# A helical minibinder against a bacterial aminotransferase

The starting design was a 94-residue minibinder that rested its third and fourth helices against a putative N-acetyl-LL-diaminopimelate aminotransferase from bacteria. All structures and binding effects described here were computed, and none was measured.

Target sequence: MHQMMAAFKQRRDMFVAGLNEIPGISCRMPRGAFYAFANIRGTGMDSRACADFFLEQAGVACLSGASFGAAGEGFIRFSYANSLENLQEALERIRTALQKR

Starting design: SRREEIRRIYRELERIARGVRRSPGEVEEIGEEIADFILSVDVSVLGPQPRSIFEQFQKAVKVLRRNGASKRILFDMFAANALLLAAILKLLMQ

A model of the two together, with the target as the first chain:
Amino acid sequence: MHQMMAAFKQRRDMFVAGLNEIPGISCRMPRGAFYAFANIRGTGMDSRACADFFLEQAGVACLSGASFGAAGEGFIRFSYANSLENLQEALERIRTALQKR
Amino acid sequence: SRREEIRRIYRELERIARGVRRSPGEVEEIGEEIADFILSVDVSVLGPQPRSIFEQFQKAVKVLRRNGASKRILFDMFAANALLLAAILKLLMQ
């Protein structure tokens, strides 16, 4: 059913674009489904500190890229398998938390 | 023992994965079960990579519960990561 794939593509496109609008964060369009790997080096935090910060200050659960090996340092893995509304809220919370830092 | 804890974790992850396609009302009950399971894991039996991932999940459950997150949010967090967790445990059983 192509309706499911179109809705999933919409979520991906919105989430990646939103990440790229946040100062300190950049993100390539994922090739695979469900996960975006955001470069967070521009925040000044390593990936473990950044994952903790997003969880504690923005209420957004994510994984440090270092959990996938040394090459993953500097990145955060986000799942975008969620509603558009929840993804938009997550982006707003992340941006606000980083502004207050 | 370490082997016994790893087998228990594997069986619980398989059980939860089979239940992920349940109705919305069942999703709320499953969300709390998943949260309790994640917190129950003895991470000291895991190698560094799976330990780091489980510790991040344990922290996430604690923060989300403290902030009053719905059971649906807890379920969505785990469902989004179930395949990753299963893959990690398969490596541990080798």
């Amino acid at each position: 059913m192509h309706q499911m794939m179109a809705a999933f593509k919409q979520r991906r496109d919105m989430f990646v674009a939103g990440l790229n609008e946040i100062p300190g964060i950049s993100c390539r369009m994922p090739r695979g489904a469900f996960y975006a790997f955001a470069n967070i080096r521009g925040t000044g935090m390593d990936s473990r500190a950044c994952a903790d910060f997003f969880l504690e200050q923005a209420g957004v659960a994510c994984l440090s890229g270092a959990s996938f090996g040394a090459a993953g340092e500097g990145f955060i893995r986000f799942s975008y398998a969620n509603s558009l509304e929840n993804l938009q809220e997550a982006l707003e919370r992340i941006r606000t938390a980083l502004q207050k830092r | 023992s370490r082997r016994e804890e790893i087998r228990r974790i594997y069986r619980e992850l398989e059980r939860i994965a089979r239940g992920v396609r349940r109705s919305p009302g069942e999703v709320e009950e499953i969300g709390e079960e998943i949260a309790d399971f994640i917190l129950s894991v003895d991470v000291s039996v895991l190698g560094p990579q799976p330990r780091s991932i489980f510790e991040q999940f344990q922290k996430a459950v604690k923060v989300l519960r403290r902030n009053g997150a719905s059971k649906r949010i807890l379920f969505d967090m785990f469902a989004a990561n179930a395949l990753l967790l299963a893959a990690i445990l398969k490596l541990l059983m080798q």

Helix 3 supplied most of the interface. The binder's Gln49, Ser52 and Gln56 hydrogen-bonded to target Ser67, and Gln56 also to the backbone of target Ser64. Its Ile53, Gln56 and Phe57 lay against target Leu63, while its Lys59, Ala60 and Val63 gathered around target Leu55, with Lys59 forming a salt bridge to target Asp52. On helix 4, Met77 touched target Ala61, the Ala80 backbone hydrogen-bonded to target Tyr35, and Asn81 bonded to target Arg77. Below, residues belong to the binder unless marked as the target's.

## Helix 3 along target Leu55 and Leu63

The first mutant changed glutamine 49 to leucine and lysine 59 to proline, and predicted affinity decreased. No reliable bound structure emerged, so the reasons are inferred. Leucine cannot reproduce the glutamine's hydrogen bond to the backbone of target Ser67, while proline removes the charge facing target Asp52 and tends to break helices.

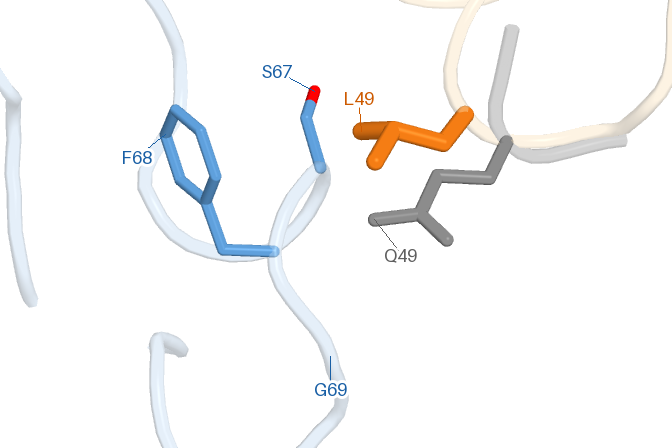
Glutamine 49 to leucine, overlaid on the earlier pose near target Ser67 and Phe68, with the old side chain gray, the new one orange and target residues blue. Throughout, dashed lines are the polar contacts of just the one model drawn; the text follows the consensus of the predictions, so the two can differ.

Changing phenylalanine 57 to tyrosine, lysine 59 to glutamate and arginine 66 to tyrosine was expected to hurt. The mutant's placement was uncertain, but glutamate would put a negative charge beside target Asp52, and tyrosine 57 would bring a polar hydroxyl toward target Leu63. Arg66 had had no consistent partner.

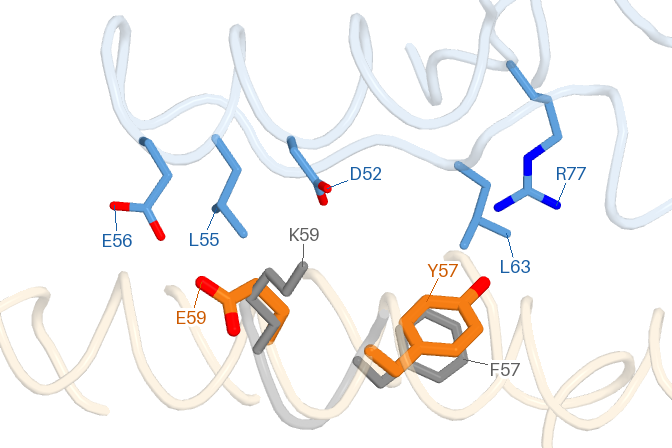
Lysine 59 to glutamate and phenylalanine 57 to tyrosine, overlaid on the earlier pose near target Asp52, Glu56 and Leu63.

With serine 52 to tryptophan and phenylalanine 57 to serine, predicted affinity fell. The complex could not be modelled with confidence. A bulky indole may not have fitted where Ser52 had bonded to target Ser67, and serine 57 would offer target Leu63 little nonpolar surface.

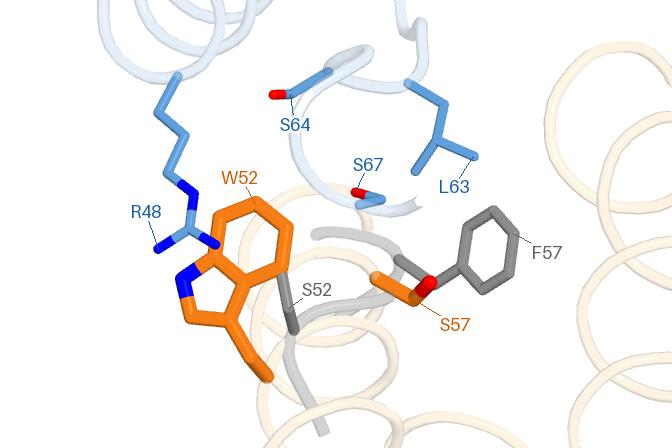
Serine 52 to tryptophan and phenylalanine 57 to serine, with target Arg48, Leu63 and Ser67.

Lysine 59 to arginine, paired with arginine 66 to histidine, lowered predicted affinity. Arginine kept the positive charge, though its broad tip may have suited the site by target Asp52 and Leu55 less well. With no dependable pose, and a second mutation present, the cause stayed open.

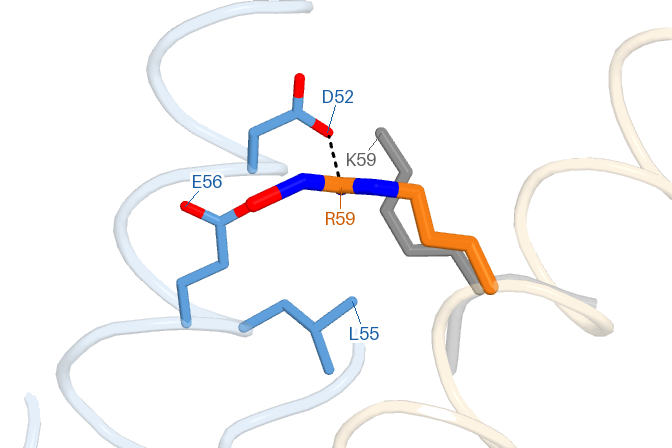
Lysine 59 to arginine beside target Asp52, Leu55 and Glu56.

The mutant combining lysine 59 to serine with alanine 60 to leucine showed a decrease in predicted affinity. Its binding mode was unclear. Serine could not maintain the salt bridge to target Asp52, and leucine may have crowded target Leu55 where a methyl group had fitted. The starting design remained the running best.

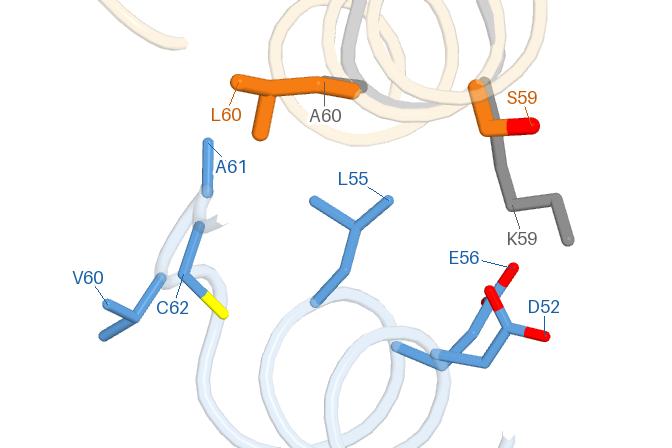
Lysine 59 to serine and alanine 60 to leucine, overlaid on the earlier pose near target Asp52, Leu55 and Ala61.

## The ends of helix 3 and neighbouring helix 4

Glycine 31 to alanine together with asparagine 67 to arginine increased predicted affinity. Asn67 had made no lasting contact, whereas the longer arginine hydrogen-bonded to the backbone of target Glu56 and lay against target Gly59, despite the like charge of target Arg93 nearby. Ala31 had no stable target contact but may have steadied helix 2, so either mutation could have contributed. Ser52, Phe57 and Met77 lost their respective contacts with target Ser67, Leu63 and Ala61. Both mutations were carried forward.

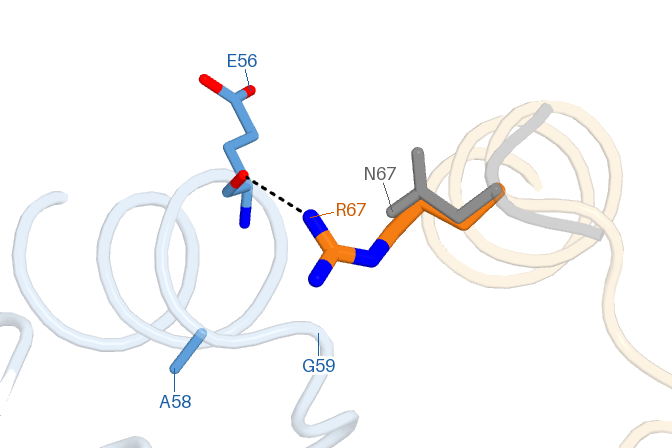
Asparagine 67 to arginine, with target Glu56, Ala58 and Gly59.

On this new running best, glutamine 49 to arginine and leucine 84 to valine left predicted affinity about the same. Arg49 only grazed target Ser67, and Val84 gave up leucine's packing against target Phe68 for glancing contact with target Tyr35 and Arg77. A new hydrogen bond from Asp76 to target Asn82 may have compensated. Neither mutation was kept.

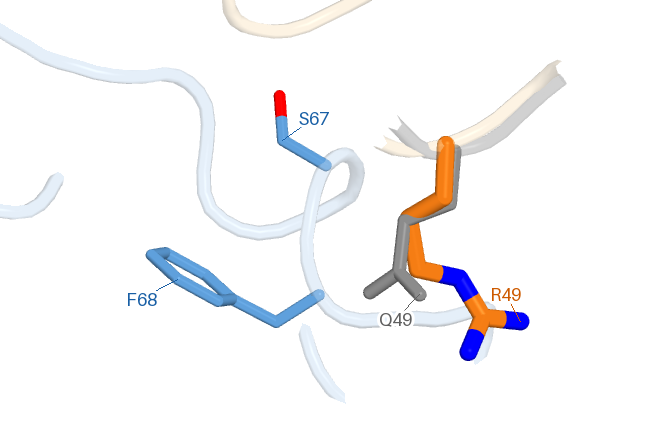
Glutamine 49 to arginine next to target Ser67 and Phe68.

Predicted affinity decreased with lysine 59 to arginine, arginine 67 to glutamate and leucine 84 to glycine. In the running best, Lys59 had bridged to both Asp52 and Glu56 of the target. The mutant gave no trustworthy pose, but glutamate cannot donate Arg67's hydrogen bond, and glycine would leave target Phe68 uncovered and might loosen helix 4.

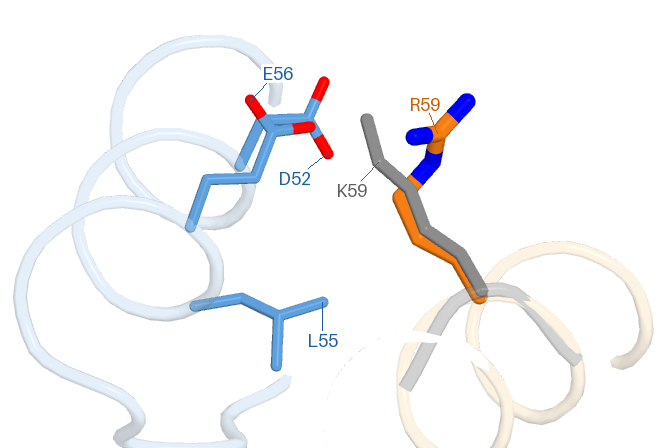
Lysine 59 to arginine, overlaid on the earlier pose near target Asp52, Leu55 and Glu56.

## The centre of the interface

Alanine 60 to lysine plus alanine 80 to glutamate was expected to hurt badly. Ala60 had sat against target Leu55, and Ala80 had come close enough to bond through its backbone to target Tyr35. Long, charged side chains probably found too little room or water there, although the new geometry was unresolved.

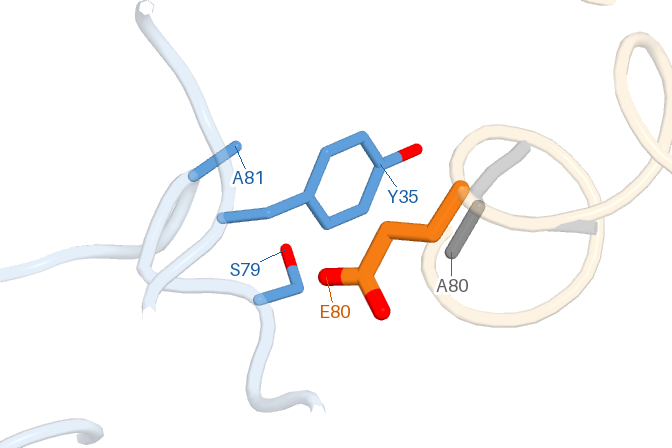
Alanine 80 to glutamate, overlaid on the earlier pose near target Tyr35, Ser79 and Ala81.

A large decrease in predicted affinity followed alanine 60 to methionine and valine 63 to isoleucine. Both original residues had touched target Leu55, and both replacements were nonpolar but bigger. No convincing complex was obtained. Crowding at position 60 would fit the leucine, lysine and methionine mutants alike, though none isolated that position.

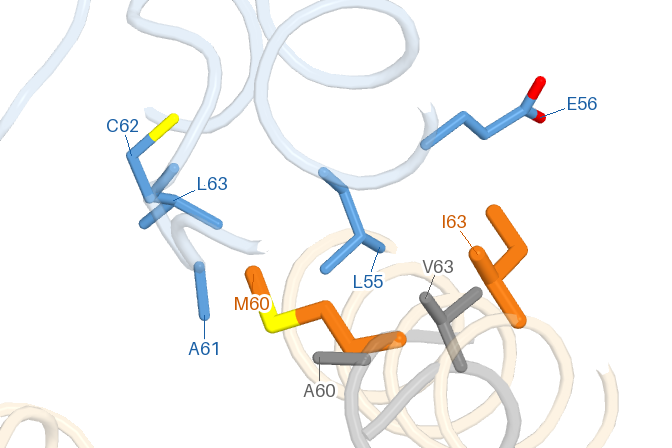
Alanine 60 to methionine and valine 63 to isoleucine, with target Leu55, Glu56 and Ala61.

Mutating glutamine 56 to threonine and leucine 64 to glutamine sharply decreased predicted affinity. Gln56 had rested on target Leu63 while bonding to target Ser64 and Ser67, a span probably beyond threonine. Leu64 had only brushed target Gly59 and Ala61, so the loss of Gln56 seemed the likelier cause, but there was no firm structure to check.

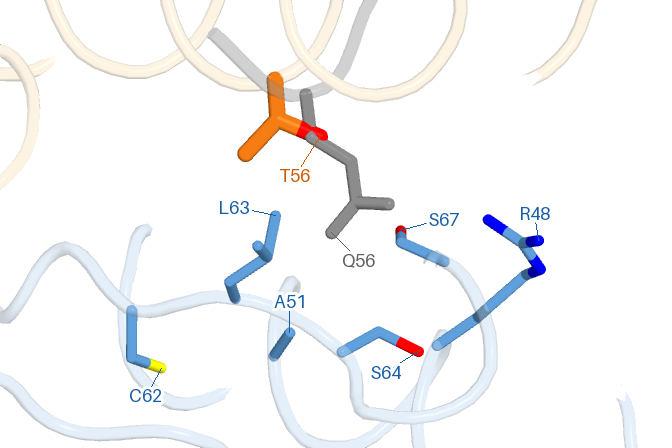
Glutamine 56 to threonine among target Arg48, Leu63, Ser64 and Ser67.

Leucine 64 to glutamine, arginine 67 to asparagine and alanine 80 to serine were together expected to hurt. The pose was uncertain. Restoring asparagine presumably withdrew the reach to the backbone of target Glu56, while the other mutations put polar groups close to the target surface. The running best stayed unchanged.

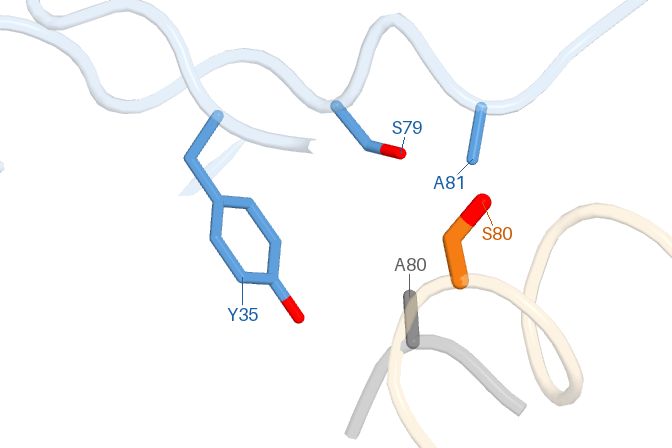
Alanine 80 to serine, overlaid on the earlier pose near target Tyr35, Ser79 and Ala81.

## The rim, helix 4 and the supporting helices

Predicted affinity increased with glutamine 49 to methionine and asparagine 81 to histidine. Both traded a hydrogen bond for packing: position 49 went from the backbone of target Ser67 to target Phe68, and position 81 from target Arg77 to target Leu63. Ile53 also shifted from target Ser67 to Phe68, Leu64 met target Leu55, and Ser52 regained its hydrogen bond, though Lys59 stopped packing against target Glu56. Better coverage of nonpolar surface plausibly explained the gain, and this mutant became the running best.

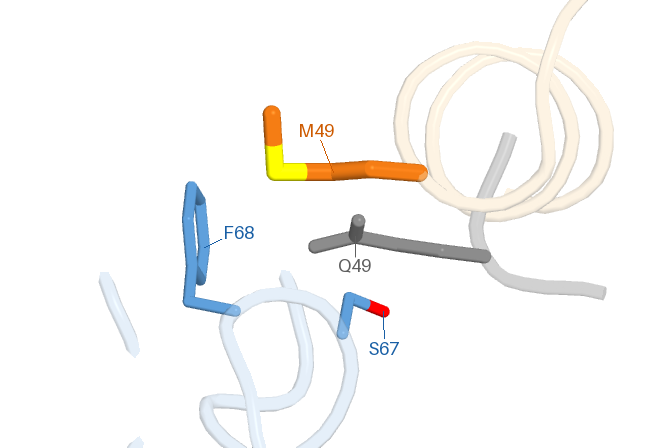
Glutamine 49 to methionine beside target Ser67 and Phe68.

Arginine 18 to alanine, valine 27 to lysine and isoleucine 73 to lysine were expected to help greatly. None of these positions had held a regular target contact, and only Lys73 gained one, a salt bridge to target Glu89, although it also lay near the positive target Arg93. That bridge was the most direct explanation, but effects of the other mutations on the fold could not be excluded.

Elsewhere, Phe57 returned to target Leu63, Lys59 again leaned on target Glu56, and the Ala80 backbone bonded to target Ser79. His81 left target Leu63, and Leu84 left target Arg77. All three mutations were kept.

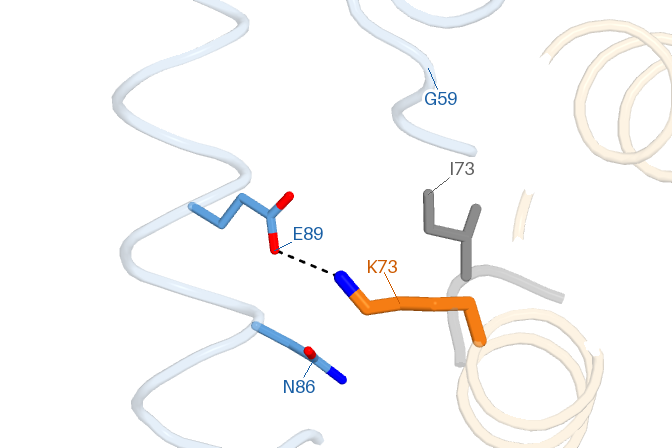
Isoleucine 73 to lysine, with target Gly59, Asn86 and Glu89.

Glutamate 33 to glutamine with leucine 89 to methionine made little difference to predicted affinity. Neither position engaged the target before or after. Leu84 slipped off target Phe68 at no evident cost, and the pair was not adopted.

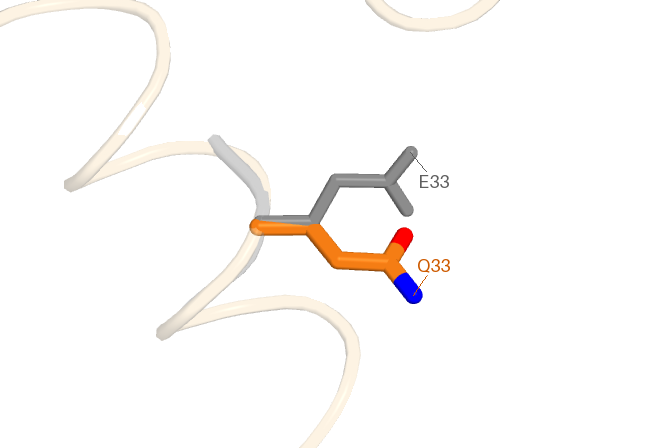
Glutamate 33 to glutamine, with no target residue close enough to draw.

Predicted affinity held roughly level after arginine 2 to serine, isoleucine 6 to alanine and isoleucine 16 to methionine. All lay in helix 1, outside the interface. Met49 lost target Phe68, perhaps offset by new packing of His81 on target Ser79, Leu83 on target Phe34 and Leu84 on target Arg77. The running best was retained.

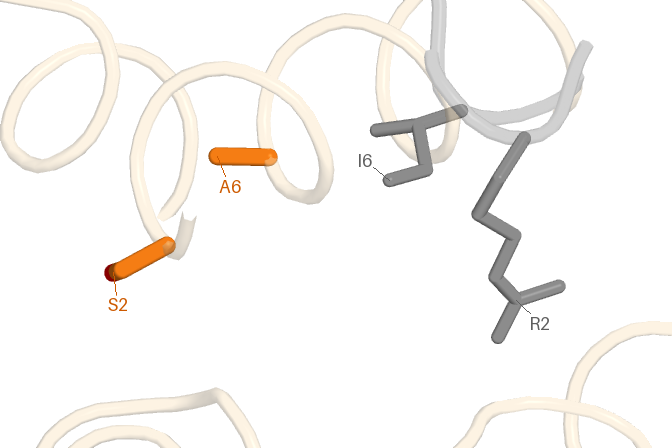
Arginine 2 to serine and isoleucine 6 to alanine, with the old binder overlaid on the new pose and no target residue near enough to draw.

Isoleucine 9 to alanine and methionine 77 to valine were expected to be about neutral. Position 9 stayed off the target, and valine touched target Ala61 as methionine had in the running best, suggesting that a smaller nonpolar group sufficed. Packing of Lys59 on target Glu56 and Leu84 on target Phe68 lapsed. These mutations were not carried forward.

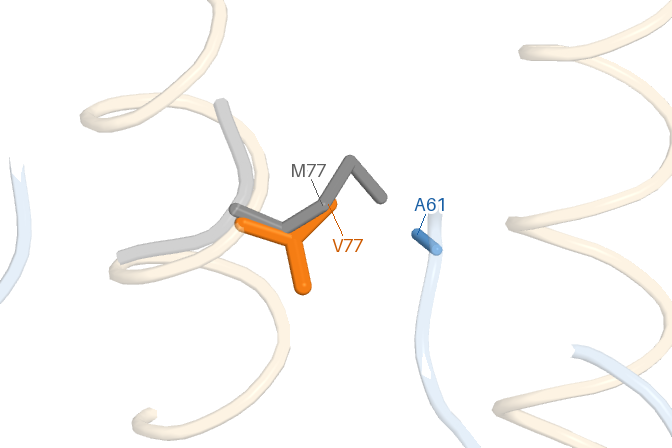
Methionine 77 to valine against target Ala61.

## What the target wants from a binder

The best design overall carried arginine 18 to alanine, valine 27 to lysine, glycine 31 to alanine, glutamine 49 to methionine, asparagine 67 to arginine, isoleucine 73 to lysine and asparagine 81 to histidine. Its predicted affinity was far above that of the start, and its interface was modelled with confidence.

Final design: SRREEIRRIYRELERIAAGVRRSPGEKEEIAEEIADFILSVDVSVLGPMPRSIFEQFQKAVKVLRRRGASKRKLFDMFAAHALLLAAILKLLMQ

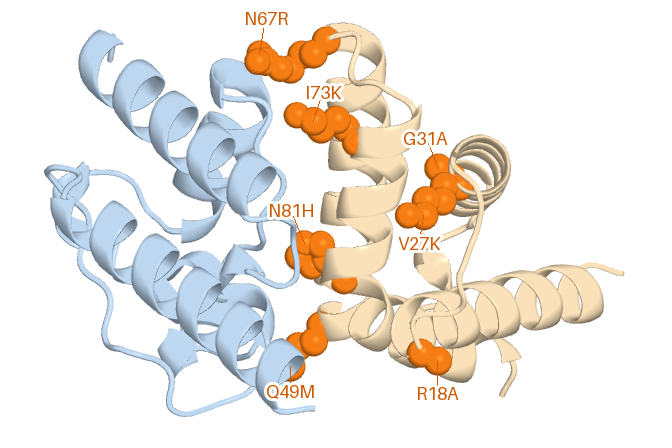
The final complex, with the target pale blue, the binder pale orange and side chains that differ from the start as orange spheres.

The predictions favored nonpolar side chains over the target's hydrophobic patches: Met49 and Ile53 on target Phe68, Ile53 and Phe57 on target Leu63, and Ala60, Val63 and Leu64 around target Leu55. Within this face they favored a long hydrogen-bonding residue at 56, for target Ser64 and Ser67, and small alanines at 60 and 80. Along the edge they favored long, positive side chains, with Lys59 at target Asp52 and Glu56, Arg66 and Arg67 at target Glu56, and Lys73 at target Glu89.

They disfavored mutants that enlarged position 60 or 80, shortened Gln56, or replaced Phe57, Lys59 or Arg67, even when Lys59 became arginine. Position 77 and the sites sampled in helices 1 and 2 appeared more tolerant. Because every mutant combined mutations, these preferences for individual positions remained inferences.